# A nanobody against a Campylobacterales WGR domain-containing protein

The surface that this nanobody covered ran from a helix near the target's N-terminus across several strands and their neighbouring loops, mixing nonpolar and charged side chains. The target was a WGR domain-containing protein from Campylobacterales.

Target sequence: MSLSGITKSWIRQLRKLQHQTRAMKLLLKRTVNSKERYYALELIANLFDEYLVIRTYGSCTNTKPTGVISNTYKTLNTAQEAMEKVLHEKQKRGYMSPNQ

Starting nanobody: QVQLQESGGGVVGPGGSLRLACAFSGRDAIFIDLAWFRQTPGEERDFVAAISKSGDSTSYGDFVEGRFTITRDNAKNTVNLQMNFLKPEDTADYYCAALAIDIGFGASYYWGQGTQVTVSS

Structure prediction before any mutation:
């Protein structure tokens, strides 16, 4: 157990996330065989100076997602790069933003 | 719906101890990190302690100076803060917080309503 697992800069970032839009949420949709599907991407800081990219996807007609995947990154930049890569890959497969 | 409810606050003399508890619930929620923050009137919330989902990682604000211990019990859906050697400057409202994924709403931080700790000089 460390004396502090959270740096002072992380504490400021956590407070900003609670009161601002540092958490990024993107919602993508596409239609497959007359059924609408969604793919949600979220970026959020955790309490240990790390960043989670959370991917939630499924059918818009279901109450529960088909899957939820989270990946942890040590810096905001690497998390953002990962999120952008996923976004690009999903857009190539026909997912489109409904103007968030 | 994610809900957090604190308990265990009260009035204690300097050097005393208190044990705070927070019950967390959510029918379709995944709780990741749990934390305690505190707030005095007119100030922003200050970080007290955090504990990871597994319990293997903990972190404390510098002012804690080894006096507080955070623990969690995933079977009971609780997080606790053992506070020892309390000082008047520890007087504050203490808030439980959670990073959770609420299916249908995504990931977010959730807060309890607070429990008052008063350390009389």

All structures, and all verdicts on whether binding rose, fell or held, came from computation rather than measurement. Each trial was built on, and compared with, the best design so far, called the reference. Substitutions were always in the binder, and numbering is sequential along each chain rather than by an antibody scheme.

## CDR1 and CDR3 over the strands

Trial 1 combined Ile32Leu in CDR1 with Ser108Gly in CDR3. Ile32 had no stable partner, and Ser108 only grazed target Ile44. The predicted effect on affinity was beneficial, and the pair entered the reference. Leu32 brushed target Leu52, while Gly108 still grazed Ile44. Binder Ile101 gained packing on target Val68, and binder Ala107 lost its packing on Ile44. The loops may have settled differently, but neither substitution could be credited alone.

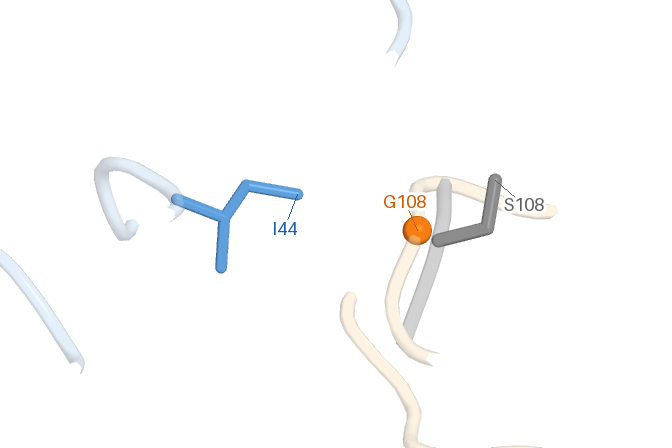
Ser108Gly beside target Ile44, with the old side chain in gray, the new one in orange and target residues in blue. Dashes in these pictures mark polar contacts in a single prediction; a bond that most other predictions lack is treated as absent in the text.

Trial 2 made Ile103Leu in CDR3, where isoleucine rested on target Pro65. This seemed to enhance predicted affinity and was kept. Leucine held the same contact, although binder Asp33 lost its packing on target Leu47, and binder Phe105 its backbone hydrogen bond to target Lys25. The contacts did not explain the gain; perhaps leucine's shape suited the proline better.

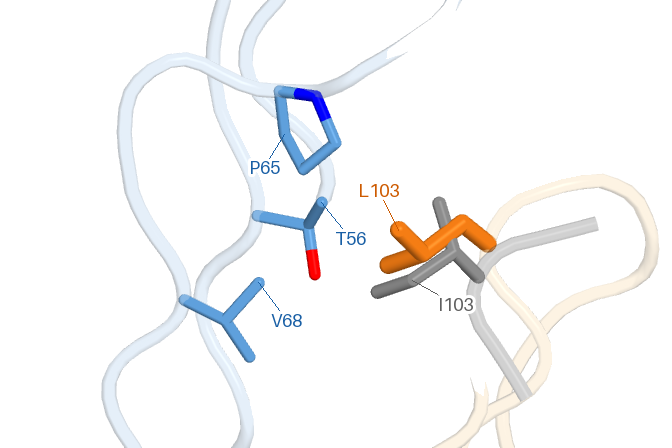
Ile103Leu with target Thr56, Pro65 and Val68.

## The CDR2 side and a residue of CDR3

Trial 3 introduced Ala29Val in CDR1 with Lys53Glu and Ser57Arg in CDR2. Only Ser57 had a steady contact, against target Phe48. The variant was expected to bind more strongly and became the reference. Arg57 kept the Phe48 packing and added a salt bridge to target Glu50, while Val29 and Glu53 found no lasting partners. Arginine's long, positively charged side chain suited an aromatic ring beside an acid, a plausible source of the gain, though it was never tested alone.

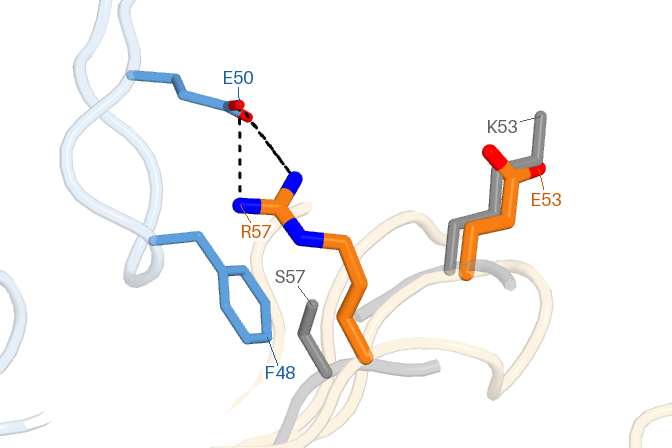
Ser57Arg and Lys53Glu with target Phe48 and Glu50.

Trial 4 tested Ile51Leu, at a CDR2 residue that just reached target Phe48. In the prediction, the nanobody bound no differently, and the reference stood. Leucine touched Phe48 just as lightly, and binder Tyr109 lost its packing on target Leu14. So marginal a contact probably could not discriminate between two isomers.

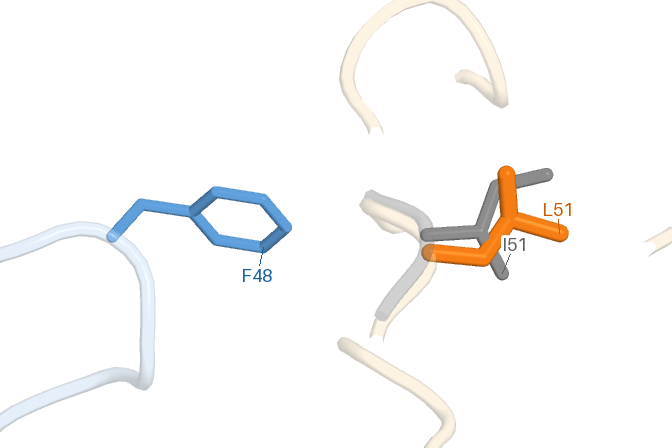
Ile51Leu near target Phe48.

Trial 5 made Phe105Leu in CDR3, where the ring brushed target Arg22. No effect on affinity was expected, so Phe105 stayed. Leucine had no consistent contact, suggesting that the ring had contributed little.

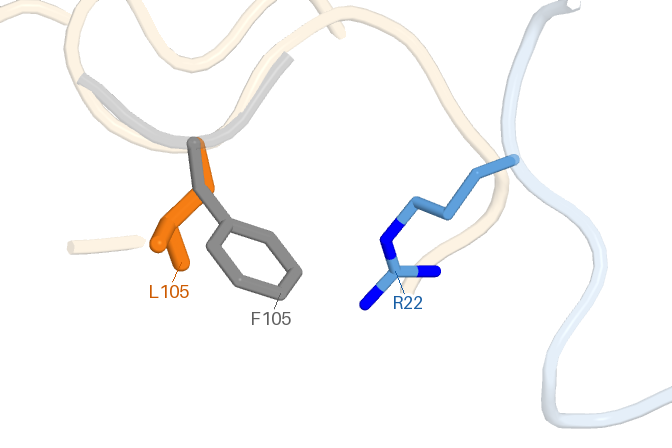
Phe105Leu near target Arg22.

## CDR3 between helix and strands

Trial 6 made Tyr109Ile. The tyrosine packed against target Trp10, Leu14, Thr21, Ile44 and Leu47, shared a backbone hydrogen bond with Thr21, and hydrogen-bonded to the backbone of target Ala45. The substitution seemed to diminish predicted affinity sharply and was dropped. Isoleucine retained only Trp10 and Leu14, and the binder shifted. Binder Ala107 lost its backbone bond with target Ala23, and new contacts at binder Asp33 and Ala107 did not compensate. A short aliphatic side chain apparently could not span from helix to strand, and it had no hydroxyl to offer.

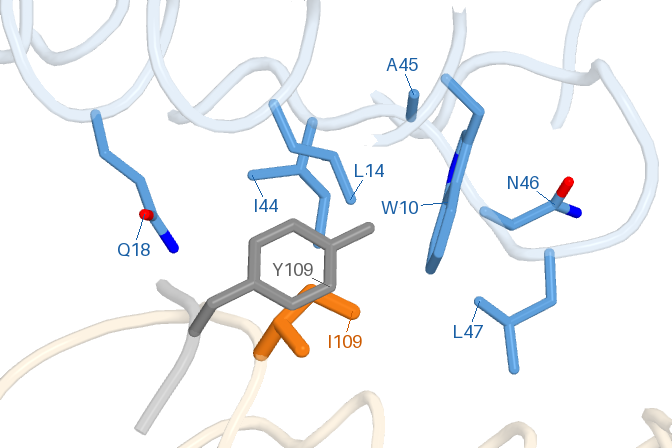
Tyr109Ile among target Trp10, Leu14, Gln18, Ile44, Ala45, Asn46 and Leu47.

Trial 7 tested Ala107Asn. The alanine's backbone hydrogen-bonded to the backbone of target Ala23 and to target Glu42. The variant was predicted to bind far more weakly than the reference and was discarded. Asparagine packed on Glu42 and hydrogen-bonded to it, but the binder moved, losing the Ala23 bond, the bond from binder Tyr109 to target Thr21, and binder Ile30's packing on target Val68. Accommodating the larger, polar side chain probably pulled CDR3 out of register.

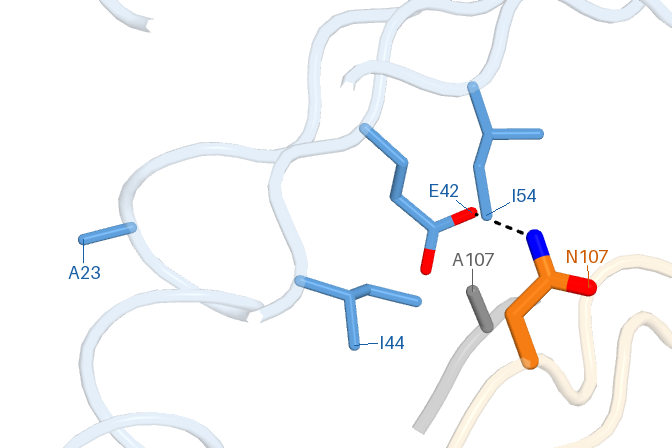
Ala107Asn with target Ala23, Glu42, Ile44 and Ile54.

Trial 8 paired Leu103Ile with Ala107Leu. Leu103 lay on target Pro65, and Ala107 made its two backbone bonds. Together they made the nanobody a worse binder in the model, and neither was kept. Ile103 still met Pro65. Leu107 preserved both bonds and added packing on target Ala23, Glu42, Ile44, Leu52 and Ile54, so extra contact did not guarantee improvement. Undoing trial 2 may have accounted for the decline, leaving the effect of Leu107 uncertain.

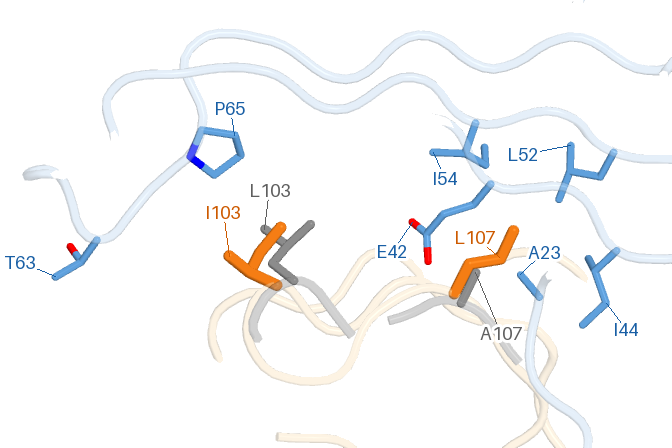
Ala107Leu and Leu103Ile with target Ala23, Glu42, Ile44, Leu52, Ile54, Thr63 and Pro65.

## Around target Phe48

Trial 9 made Asp33Phe in CDR1, where aspartate lay against target Phe48. The computed effect on affinity was strongly detrimental, and Asp33 was retained. Phenylalanine packed on target Asn46 as well as Phe48, but binder Ser52 lost Phe48 and binder Tyr109 lost target Leu14. The bulky ring may have crowded its neighbours off the target.

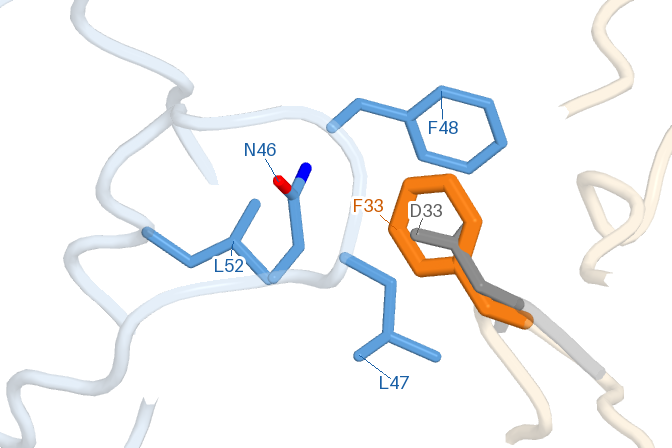
Asp33Phe with target Asn46, Leu47, Phe48 and Leu52.

Trial 10 tested Ser52Gln in CDR2, another residue touching target Phe48. It seemed to leave predicted affinity intact and was not adopted. Glutamine maintained that contact, so the site apparently had room for a longer polar side chain. In the binder's framework, Phe37 and Phe47 gained contacts with target Arg15, and Arg45 with target Leu17, without evident benefit.

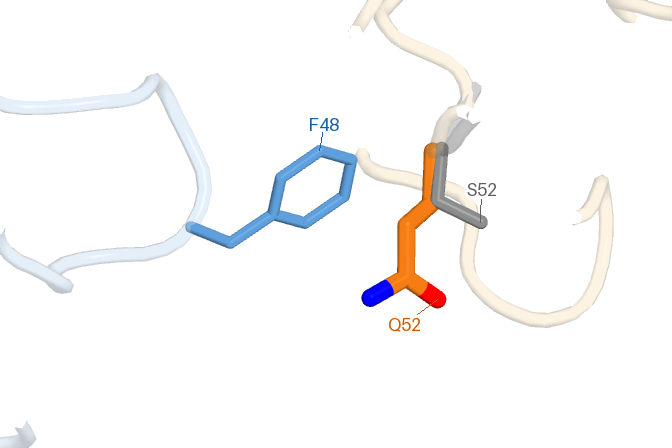
Ser52Gln against target Phe48.

Trial 11 combined Ile51Phe, Arg57Lys and Tyr109Trp. Ile51 skimmed target Phe48, Arg57 engaged Phe48 and Glu50, and Tyr109 bridged the target's helix and strands. Much weaker binding was expected of this variant, and the reference was unchanged. Phe51 and Lys57 reproduced their predecessors' contacts. Trp109 kept target Leu14, Ile44, Leu47 and the Ala45 bond and added Asn46, but lost Trp10 and both interactions with Thr21. A poor fit of the larger ring was the likeliest cause, although the other substitutions could have contributed.

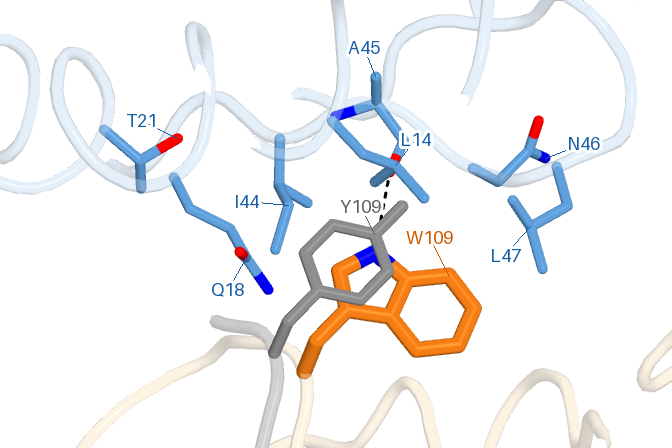
Tyr109Trp among target Leu14, Gln18, Thr21, Ile44, Ala45, Asn46 and Leu47.

## CDR3 near target Arg22

Trial 12 introduced Phe105Tyr, Gly106Arg and Tyr110Asp. Phe105 and Gly106 lightly touched target Arg22 and Glu42, respectively, while Tyr110 packed on Arg22. The set made the nanobody bind far worse in the prediction and was rejected. In a shifted pose, Tyr105 met target Tyr38, Ala40 and Thr56, Arg106 grazed Lys25 and Glu42, and Asp110 had no steady partner. The backbone bonds to target Ala23 and Thr21 disappeared, as did binder Leu99's packing on target Ile44. Losing glycine's flexibility may have distorted the loop, but no substitution was isolated.

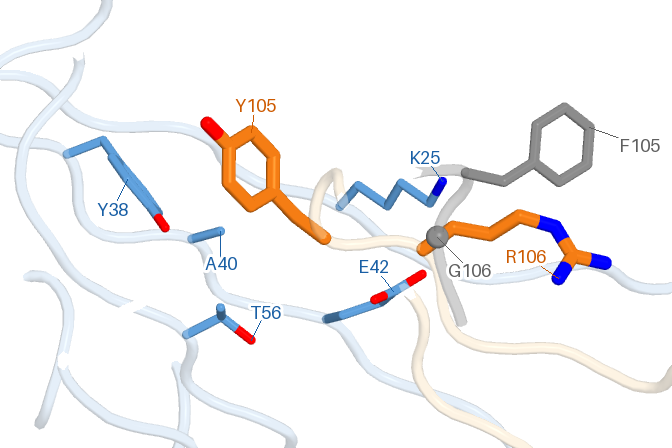
Phe105Tyr and Gly106Arg with target Lys25, Tyr38, Ala40, Glu42 and Thr56, the old binder overlaid on the new pose.

Trial 13 made Tyr110Phe, removing the hydroxyl from the ring that lay on target Arg22. No effect on affinity was predicted, and the tyrosine stayed. Phenylalanine made no persistent contact, which suggested that this packing was dispensable.

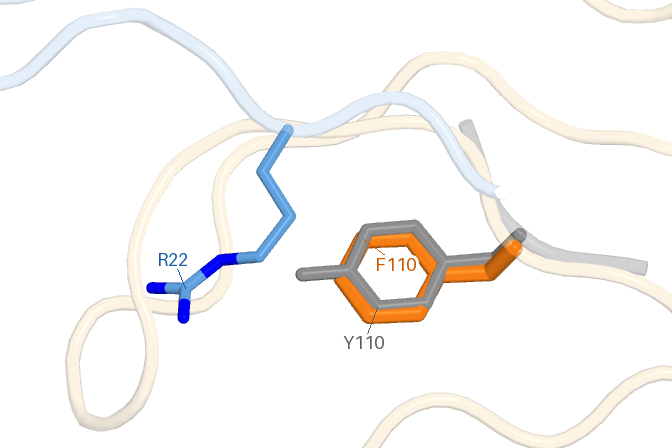
Tyr110Phe near target Arg22.

## The three loops over the central patch

Trial 14 combined Leu32Phe and Leu34Met in CDR1 with Glu53Lys in CDR2. Leu32 brushed target Leu52, and the other two had no regular partners. The trio seemed to diminish predicted affinity greatly and was set aside. The binder could not be placed reliably on the target, so no contacts were available to explain the result.

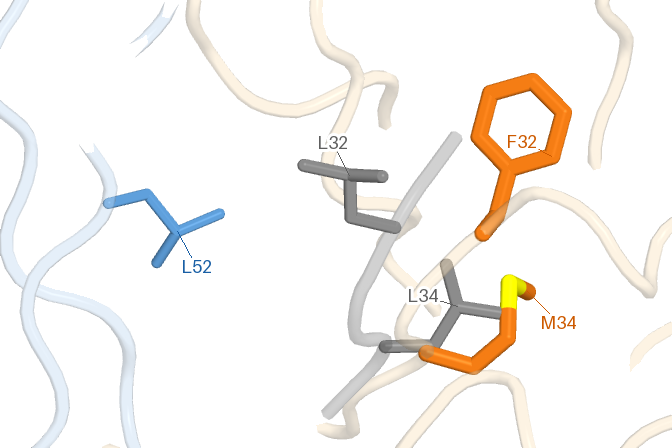
Leu32Phe and Leu34Met with target Leu52.

Trial 15 paired Ile51Val with Leu99Thr. Ile51 grazed target Phe48, and Leu99, in CDR3, packed on target Ile44 and Asn46. The variant was predicted to bind much more weakly and was not kept. Val51 still grazed Phe48, whereas Thr99 only skimmed target Ala45 and Leu47. The binder moved, losing the Ala23 and Thr21 backbone bonds and binder Tyr109's packing on Leu47. Shorter, more polar threonine probably covered the nonpolar strand poorly, though valine's share was unknown.

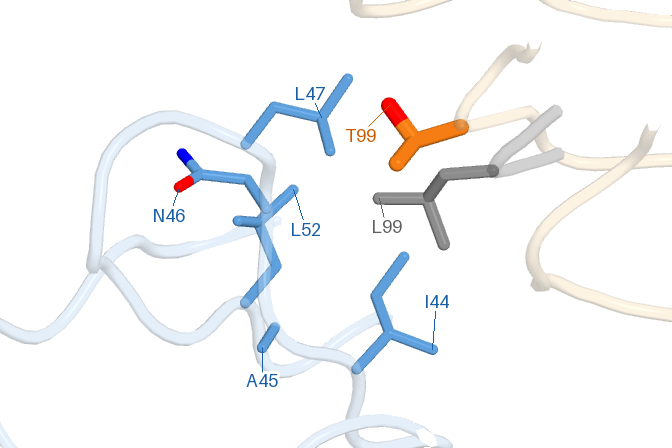
Leu99Thr with target Ile44, Ala45, Asn46, Leu47 and Leu52.

Trial 16 tested Tyr109Leu, replacing the ring that reached from target Trp10 and Leu14 to Thr21, Ile44, Ala45 and Leu47. It made the modelled binding worse, and Tyr109 remained. Leucine only brushed target Leu14, Gln18 and Leu47, the pose changed, and binder Ala107's bond with target Ala23 broke. As with isoleucine, tyrosine's reach and hydrogen bonding seemed to be missed, though the contacts did not explain why leucine cost less.

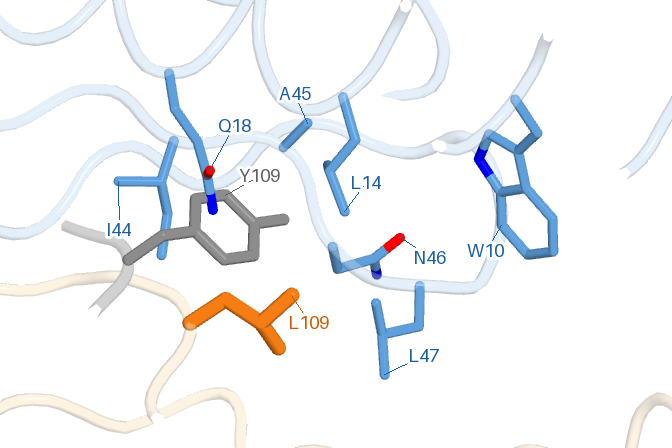
Tyr109Leu among target Trp10, Leu14, Gln18, Ile44, Ala45, Asn46 and Leu47.

Trial 17 made Ser59Thr in CDR2, where serine touched target Phe48. The expected effect on affinity was negligible, so the reference stood. Threonine kept the contact, its extra methyl apparently tolerated. New framework contacts with target Arg15 and Lys16 brought no clear gain.

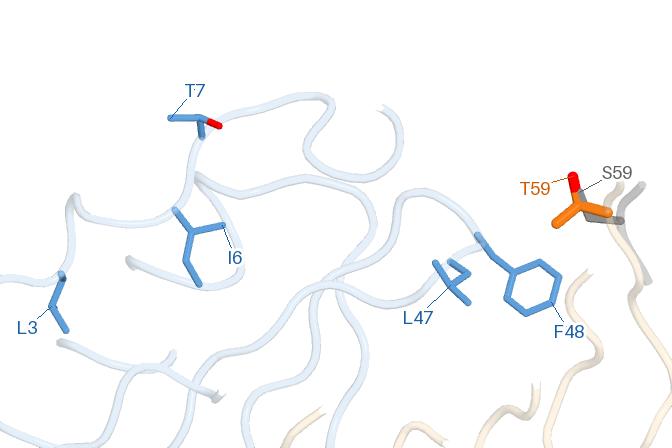
Ser59Thr with target Leu3, Ile6, Thr7, Leu47 and Phe48.

## What the target favored

The best design was the reference from trial 3, carrying Ala29Val, Ile32Leu, Lys53Glu, Ser57Arg, Ile103Leu and Ser108Gly. It was predicted to bind far better than the starting nanobody, with a confidently modelled interface.

Final nanobody: QVQLQESGGGVVGPGGSLRLACAFSGRDVIFLDLAWFRQTPGEERDFVAAISESGDRTSYGDFVEGRFTITRDNAKNTVNLQMNFLKPEDTADYYCAALAIDLGFGAGYYWGQGTQVTVSS

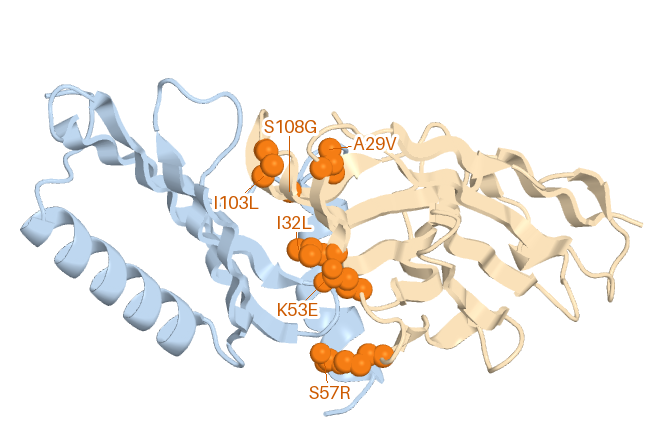
The final complex, with the target in pale blue, the binder in pale orange and side chains differing from the start as orange spheres.

The predictions favored a CDR3 held by backbone bonds to target Thr21 and Ala23, with binder Tyr109 spanning helix and strands. Alanine at 107 was not bettered. Aliphatic side chains suited binder positions 99, 101 and 103, against target Ile44, Ile54 and Pro65, with leucine preferred at 103.

Around target Phe48, the models favored aspartate over phenylalanine at binder position 33, accepted polar alternatives at 52 and 59, and supported a long cation at 57 reaching target Glu50. Binder Asp28 paired with target Lys64, and the framework contributed Phe37 and Phe47 against the helix and Glu44 and Asp46 against target Arg15, although none of these was varied.

Conservative substitutions at binder positions 51, 105 and 110 made little predicted difference. The changes to avoid were replacing Tyr109, putting a bulky ring at 33 or asparagine at 107, and probably shrinking Leu99 or otherwise trading CDR3's backbone bonds for new side-chain contacts.